Biochemist: The target is the cyanophage baseplate Pam3 plug gp18 domain-containing protein from Formicincola oecophyllae, possibly one domain of it: MITIYFEPSQYTAPPFQFSCALAEDNMTVSITWNAAAGRWYFRLQDGSFETLLYRPLIASPVDYDFNLVAGLSASSIVFREATQMFEITP

The starting binder is a 122-residue nanobody: QVQLQESGGGLVQAGGSLRLSCAVSGSTLRILGADWYRQAPGKQRELVASLYFYDSTNYADSVKGRFTITRDNAKNTVYLQMNSLKPEDTAVYYCHALLKSRDDDSDLGPYWGQGTQVTVSS

Modelled complex:
């Protein structure tokens, strides 16, 4: 399991971004503020920067995993509310 | 209204083949990912096959080499090709899918189908 602390920056584009290896490919995660919805969004891109997913960033409570790539990857990506960390299981 | 409709089940002799289909209703929807599950009487529903990003696949050990999950994006349909069927494969088979709306590019689901019976006689 790999952990990455959520640290958005208002002065870079995108505000927060990291690379991670999923079973299917190396991916780029970007977390951007969606002003129309008033919340953070989770964007997953492949190596060609094709957007594969764009959905609300849903935080997981301490006792349950909302896998952000459930049904689409053999890996998992969870955003843990209590720690403000992404938990990646390749 | 989103609906997944399975078809292609039936009675088949051991060693035979069937192809299950799961069609997505709605002209504005497309499949992001899909799974097939099965449930035999008195047993829990179990995952059989998954279709992930780039059509990458995963299979339960009990069906590897015999079953193949595929899709046809033009027909908005997912298939499960089942070869070398055994009596142990007898179950109701369910498709389970995540969808994307073409209208606003939003992710929808997951949704379950109604199920299709597969019966493999000895």
């Amino acid at each position: 399991m790999i952990t990455i602390y959520f640290e958005p920056s208002q002065y870079t584009a995108p505000p927060f971004q990291f690379s991670c290896a999923l079973a299917e490919d190396n991916m780029t995660v970007s977390i951007t503020w969606n002003a129309a919805a008033g919340r953070w969004y989770f964007r997953l891109q492949d190596g060609s920067f094709e957007t594969l997913l764009y959905r609300p960033l849903i935080a997981s409570p301490v006792d349950y995993d909302f896998n952000l790539v459930a049904g689409l990857s053999a890996s998992s990506i969870v955003f843990r509310e209590a720690t403000q960390m992404f938990e990646i299981t390749p | 209204q989103v609906q997944l409709q399975e078809s292609g089940g039936g009675l088949v002799q051991a060693g035979g083949s069937l192809r299950l289909s799961c069609a997505v209703s709605g002209s504005t929807l497309r499949i992001l990912g899909a799974d097939w599950y099965r449930q035999a009487p008195g047993k829990q529903r179990e995952l059989v096959a998954s279709l992930y990003f780039y059509d990458s696949t995963n299979y339960a050990d009990s069906v590897k080499g015999r079953f193949t999950i595929t899709r046809d994006n033009a027909k908005n349909t997912v298939y499960l090709q089942m070869n070398s069927l055994k009596p142990e494969d007898t179950a109701v088979y369910y498709c389970h899918a995540l969808l994307k709306s073409r209208d606003d590019d939003s992710d929808l689901g997951p949704y379950w189908g109604q199920g299709t019976q597969v019966t493999v006689s000895s």

Where do they meet?

Structural biologist: Every structure and outcome here is computed rather than measured. Numbering each chain sequentially, the site combines the target's hydrophobic strand residues Leu44, Leu52 and Leu53, its Ala70 to Ala74 loop, and the acidic Glu24, Asp25 and Asp46. Binder Tyr52, in CDR2, lies against that loop and Glu24, while its neighbours Phe53 and Tyr54 reach the leucines and acids. CDR1 and CDR3 also meet target Leu72.

Biochemist: What does S56E do in CDR2?

Structural biologist: It is predicted to be strongly deleterious, so the starting design remains the reference, our best so far. Binder Ser56 only grazes target Glu24, and the mutant cannot be placed reliably. A longer, negative side chain beside that carboxylate plausibly causes repulsion.

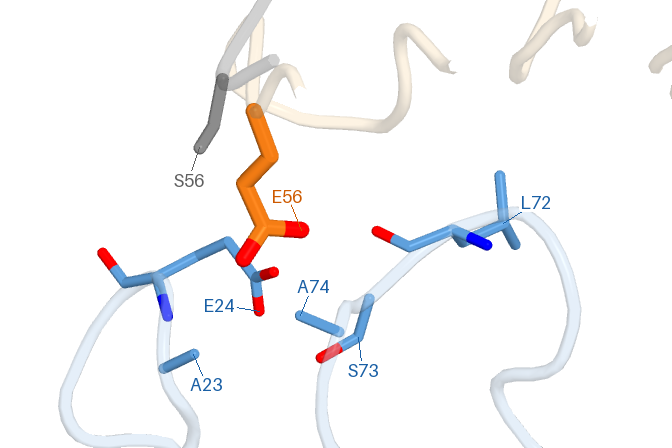
S56E overlaid on the earlier pose, with the old side chain gray, the new one orange and target residues, including Glu24 and Ser73, blue. Here and below, any dashes link polar atoms that lie close in one sampled model; the description keeps to bonds found in a majority of the models.

Biochemist: And L32F, in CDR1?

Structural biologist: Predicted binding is much weaker. Binder Leu32 rests against target Leu72, whereas phenylalanine leaves no dependable model of the complex. Both are hydrophobic, so the ring's bulk may be the difficulty.

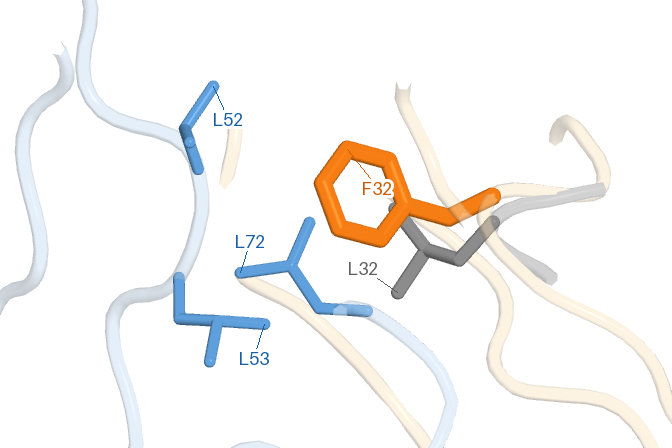
L32F with target Leu52, Leu53 and Leu72.

Biochemist: How does A34Q, also in CDR1, fare?

Structural biologist: The modelled interface deteriorates sharply. Binder Ala34 has no persistent target contact, and the mutant's placement is uncertain. Contacts don't explain this, though glutamine might crowd the nanobody's own structure.

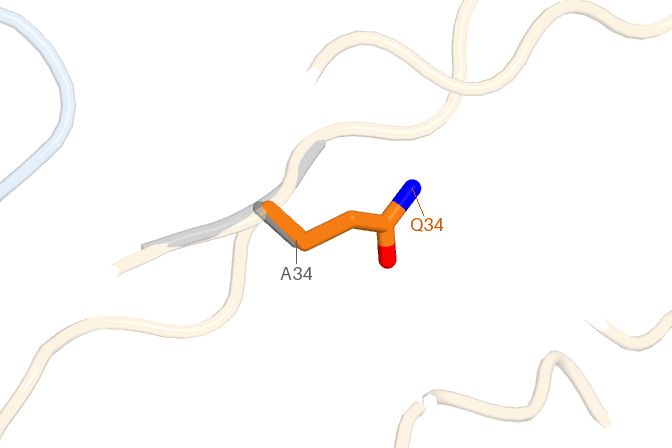
A34Q overlaid on the earlier pose, with no target residue near enough to draw.

Biochemist: What about D107G in CDR3?

Structural biologist: That mutant is predicted to bind far worse. Binder Asp107 forms a salt bridge with target Arg55, and with glycine no convincing arrangement emerges. Glycine removes the charge and also frees the backbone, so either could be responsible.

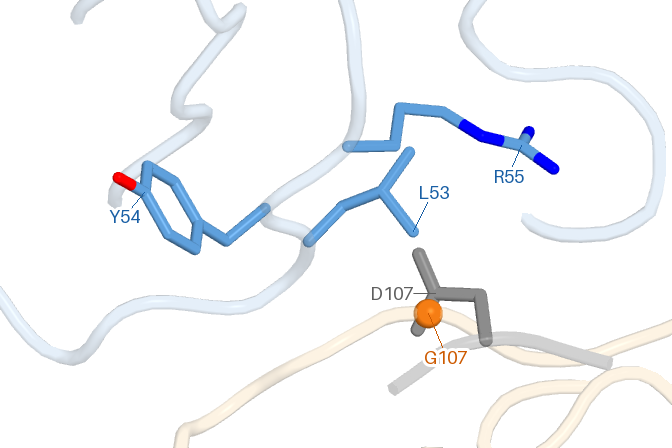
D107G with target Leu53, Tyr54 and Arg55.

Biochemist: The next step is L98N, in CDR3. What happens?

Structural biologist: The modelled interface improves, and this becomes the reference. Binder Leu98 lay against target Gly71 and Leu72. Asn98 still touches Leu72 and adds hydrogen bonds to target Arg55 and the Ala70 backbone. An amide may suit this polar edge, or leucine's shape may simply fit poorly. Binder Asp107 loses its salt bridge, so that bridge appears dispensable here.

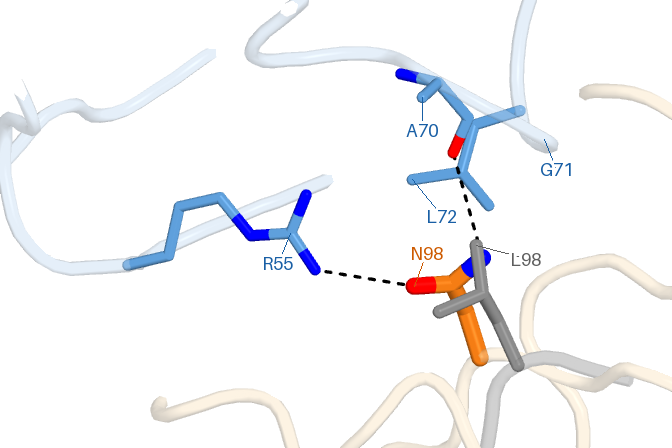
L98N with target Arg55, Ala70, Gly71 and Leu72.

Biochemist: What does Y54T in CDR2 do on that background?

Structural biologist: It is predicted to be deleterious. Binder Tyr54 contacts target Glu24 and Asp25 and hydrogen-bonds to Asp25. Threonine keeps only Glu24, probably because its hydroxyl cannot reach as far. Other contacts shift too: binder Phe53 trades target Leu44 for Met27, and binder Ala34 gains a backbone hydrogen bond with target Gly71, without rescuing the design.

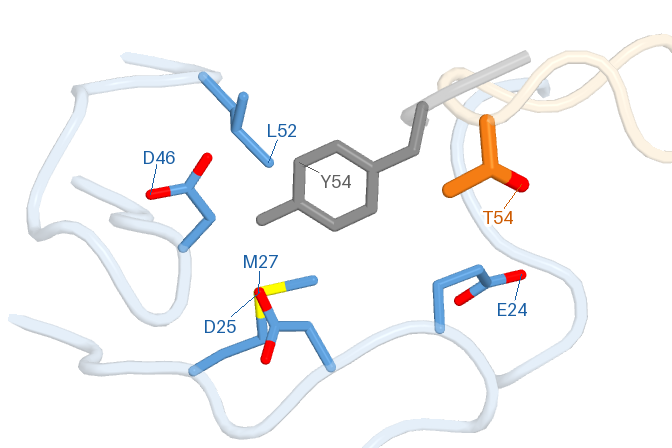
Y54T with target Glu24, Asp25, Met27 and Asp46.

Biochemist: And L51T, in the same loop?

Structural biologist: Predicted binding is far weaker. Binder Leu51 only brushes target Gly71, and the threonine variant has no trustworthy pose. So faint a contact explains little, but the leucine may support the aromatic residues that follow it.

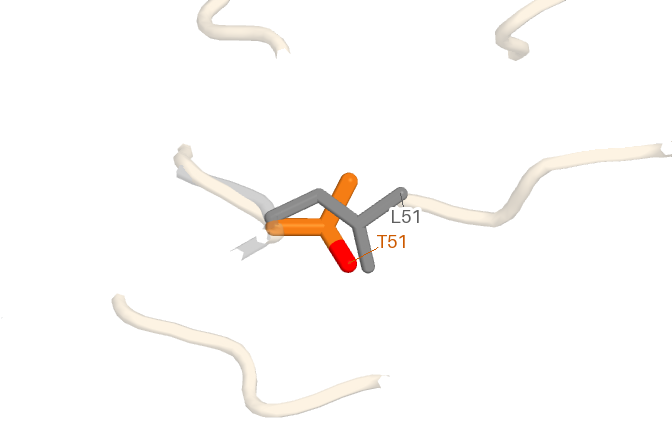
L51T overlaid on the earlier pose, with no target residue close enough to show.

Biochemist: What comes of Y54D?

Structural biologist: The modelled interface deteriorates severely. Binder Tyr54 engaged target Glu24 and Asp25, but with aspartate the complex cannot be modelled with confidence. The likely reason is that it both shortens the side chain and brings negative charge to an acidic patch.

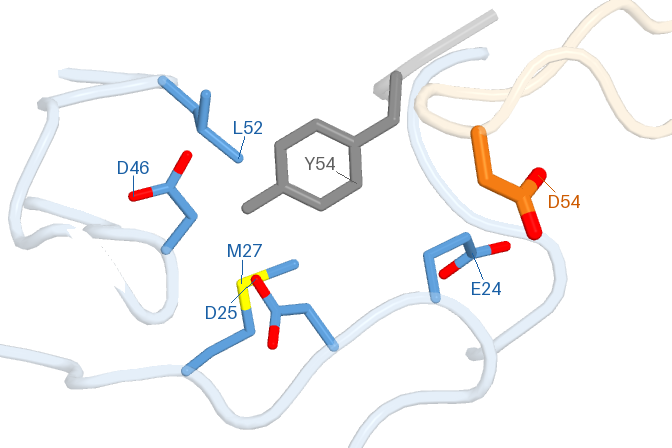
Y54D with target Glu24, Asp25 and Asp46.

Biochemist: How about S106K in CDR3?

Structural biologist: It is predicted to be neutral, and the reference stays. Neither serine nor lysine holds a lasting target contact, which suggests an exposed position. Binder Asn98 loses its hydrogen bond to target Arg55 at no evident cost.

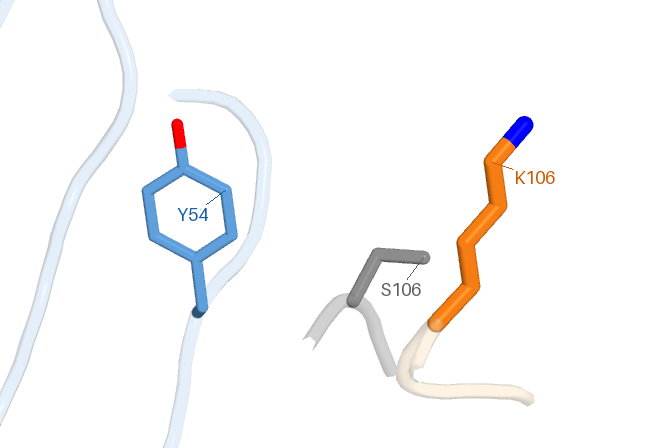
S106K with target Tyr54.

Biochemist: And S106M at the same position?

Structural biologist: Predicted binding is about the same. Unlike serine, methionine reaches target Tyr41 and Tyr54. Its flexible, nonpolar chain suits aromatic rings, but the added contact brings no clear benefit and the mutation is not kept.

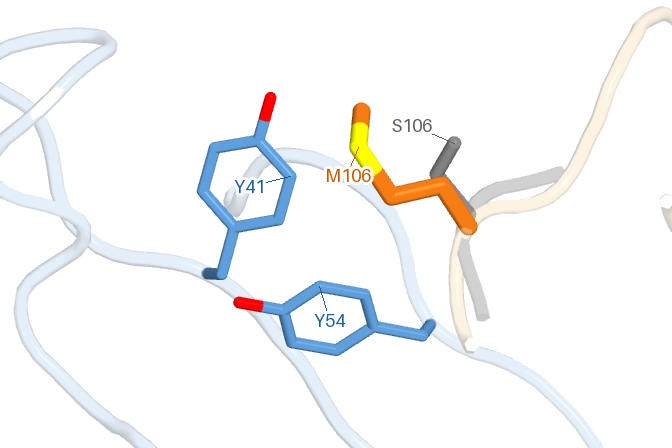
S106M with target Tyr41 and Tyr54.

Biochemist: Back in CDR2, what does Y54N do?

Structural biologist: This variant is predicted to bind worse. Asparagine touches target Glu24 but loses tyrosine's packing and hydrogen bond with Asp25. Binder Phe53 also leaves target Leu44 and Ser73, and gains such as a bond from binder Lys100 to the target Thr51 backbone don't compensate. Threonine, asparagine and aspartate together suggest that tyrosine's reach matters, with a further penalty for negative charge.

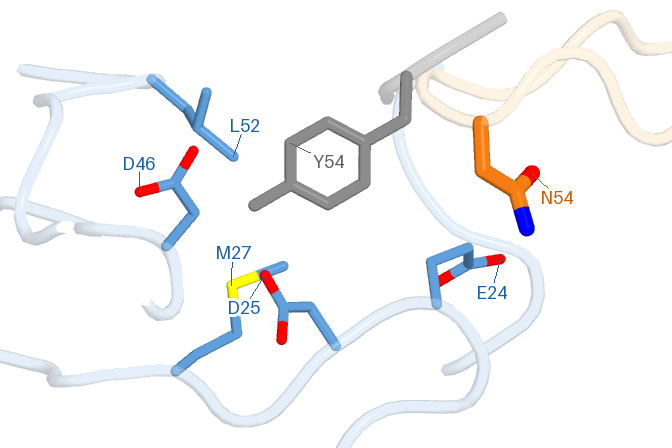
Y54N with target Glu24, Asp25, Met27 and Asp46.

Biochemist: What about its neighbour, with F53I?

Structural biologist: The modelled interface is about as good, so phenylalanine stays. Binder Phe53 contacts target Glu24, Leu44, Leu52, Leu72 and Ser73, with a backbone hydrogen bond to Leu72. Isoleucine gives up Leu44 and Ser73 but keeps the rest, while binder Leu32 settles against target Leu52 and Leu72. Another hydrophobic side chain can apparently serve here.

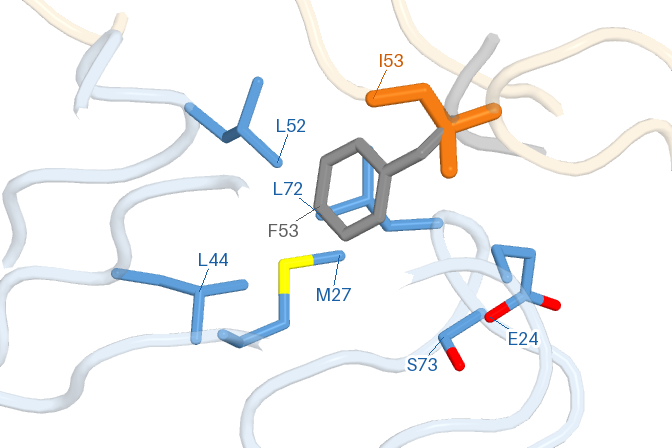
F53I with target Glu24, Leu44, Leu52 and Leu72.

Biochemist: And F53N?

Structural biologist: That is predicted to be highly deleterious. Where binder Phe53 sat among the target's leucines, asparagine yields no reliable placement. Since isoleucine is tolerated, the loss of hydrophobic character probably matters more than the loss of the ring.

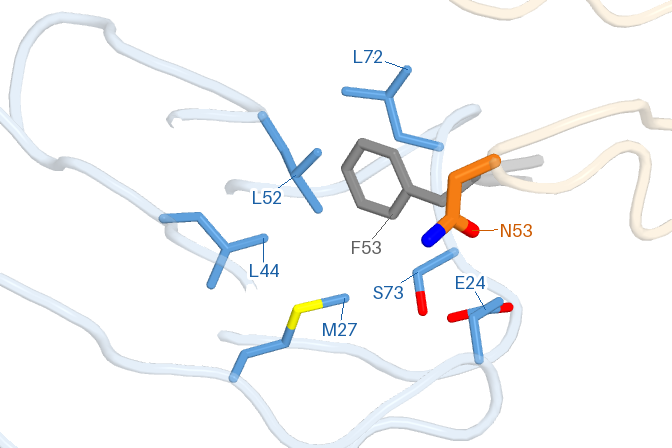
F53N overlaid on the earlier pose, with target Leu44, Leu52 and Leu72.

Biochemist: In CDR1, how does L32N fare?

Structural biologist: Predicted binding is stronger, making L98N+L32N the reference. In the previous reference, binder Leu32 only skimmed target Leu52, Leu53 and Leu72, whereas Asn32 sits against Leu72. Binder Asn98 loses its bond to target Arg55. Given the phenylalanine result, a compact side chain may fit best, and an amide can also partner nearby backbone.

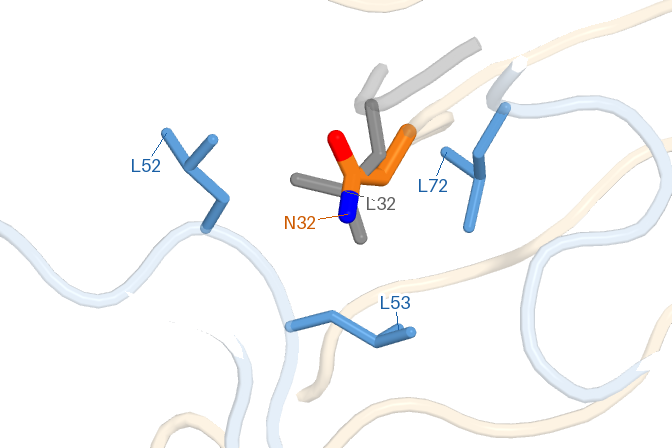
L32N with target Leu52, Leu53 and Leu72.

Biochemist: The next step is D35S, also in CDR1. What follows?

Structural biologist: It is predicted to be beneficial, and the reference becomes L98N+L32N+D35S. Binder Asp35 made only glancing contact with target Gly71, and serine has no regular partner on the target, so contacts don't account for the gain. Removing a charge near the interface might lower the cost of shedding water.

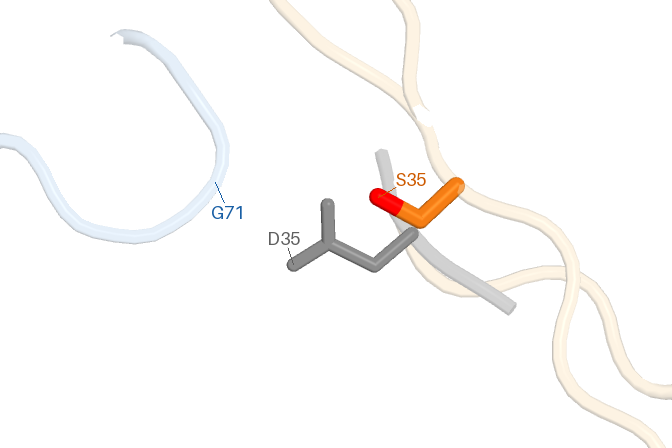
D35S with target Gly71.

Biochemist: What does G33Q do in that loop?

Structural biologist: The mutant is predicted to bind much worse. Binder Gly33 lightly touches target Gly71 and Leu72. Glutamine lies against both and hydrogen-bonds to the Gly71 backbone, while the backbone of binder Gly109 gains a bond to target Arg55. These added contacts don't explain the loss. Perhaps glycine permits a loop shape or close approach that glutamine strains.

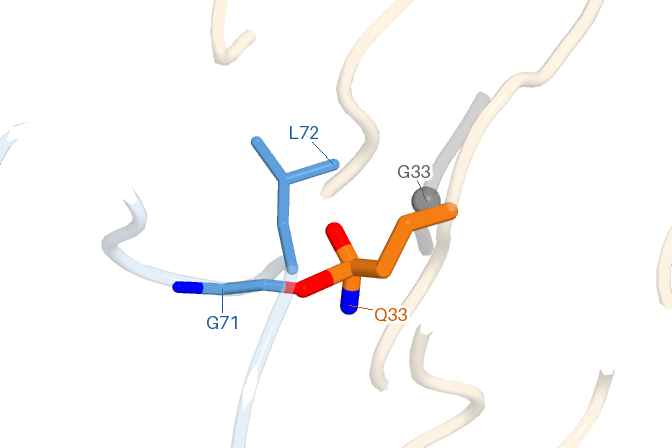
G33Q with target Gly71 and Leu72.

Biochemist: And N98M in CDR3?

Structural biologist: It is predicted to be neutral, so asparagine stays. Methionine keeps the contact with target Leu72 but loses the hydrogen bond to the Ala70 backbone. That bond therefore seems optional, and asparagine's earlier advantage over leucine may owe as much to shape as to polarity.

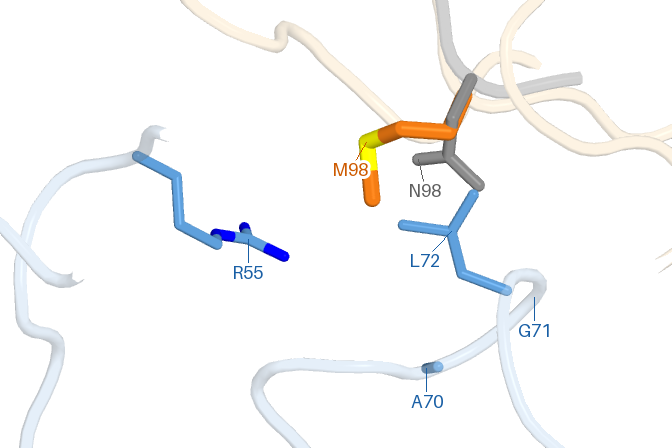
N98M with target Arg55, Ala70, Gly71 and Leu72.

Biochemist: Which design comes out best overall?

Structural biologist: The one carrying L32N+D35S+L98N: QVQLQESGGGLVQAGGSLRLSCAVSGSTLRINGASWYRQAPGKQRELVASLYFYDSTNYADSVKGRFTITRDNAKNTVYLQMNSLKPEDTAVYYCHANLKSRDDDSDLGPYWGQGTQVTVSS

It is predicted to bind far better than the start, with a confidently modelled interface. Its CDR2 aromatics remain in place, with binder Tyr54 hydrogen-bonding to target Asp25 and Asp46. Binder Asn32 and Lys100 bond to the backbone of target Leu52, and binder Asn98 to that of Ala70. Binder Asp105 touches target Thr51, while binder Asp107 rests on target Leu53 and bonds to the backbone of target Tyr54.

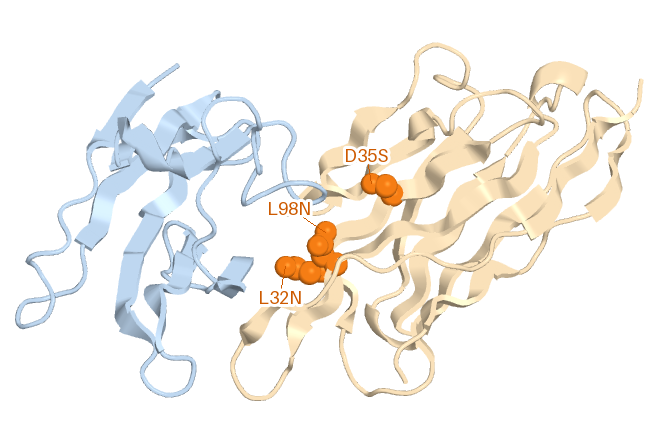
The final complex, with the target pale blue, the binder pale orange and side chains that differ from the start as orange spheres.

Biochemist: So what does this target want from a binder?

Structural biologist: The predictions favor an interface built on binder CDR2: a hydrophobic residue at 53 among the target's leucines, and tyrosine at 54 reaching its acidic patch. Binder Tyr52 covers the target loop, though no mutation tests it. Around that core, they favor asparagine at binder position 32, serine at 35, asparagine or methionine at 98, and keeping Gly33, Ala34, Leu51 and Asp107. Position 106 appears tolerant.

On the binder, they disfavor negative charge at 54 or 56, short polar replacements at 53 or 54, and added bulk at 32 through 34. Extra contacts alone do not ensure stronger predicted binding.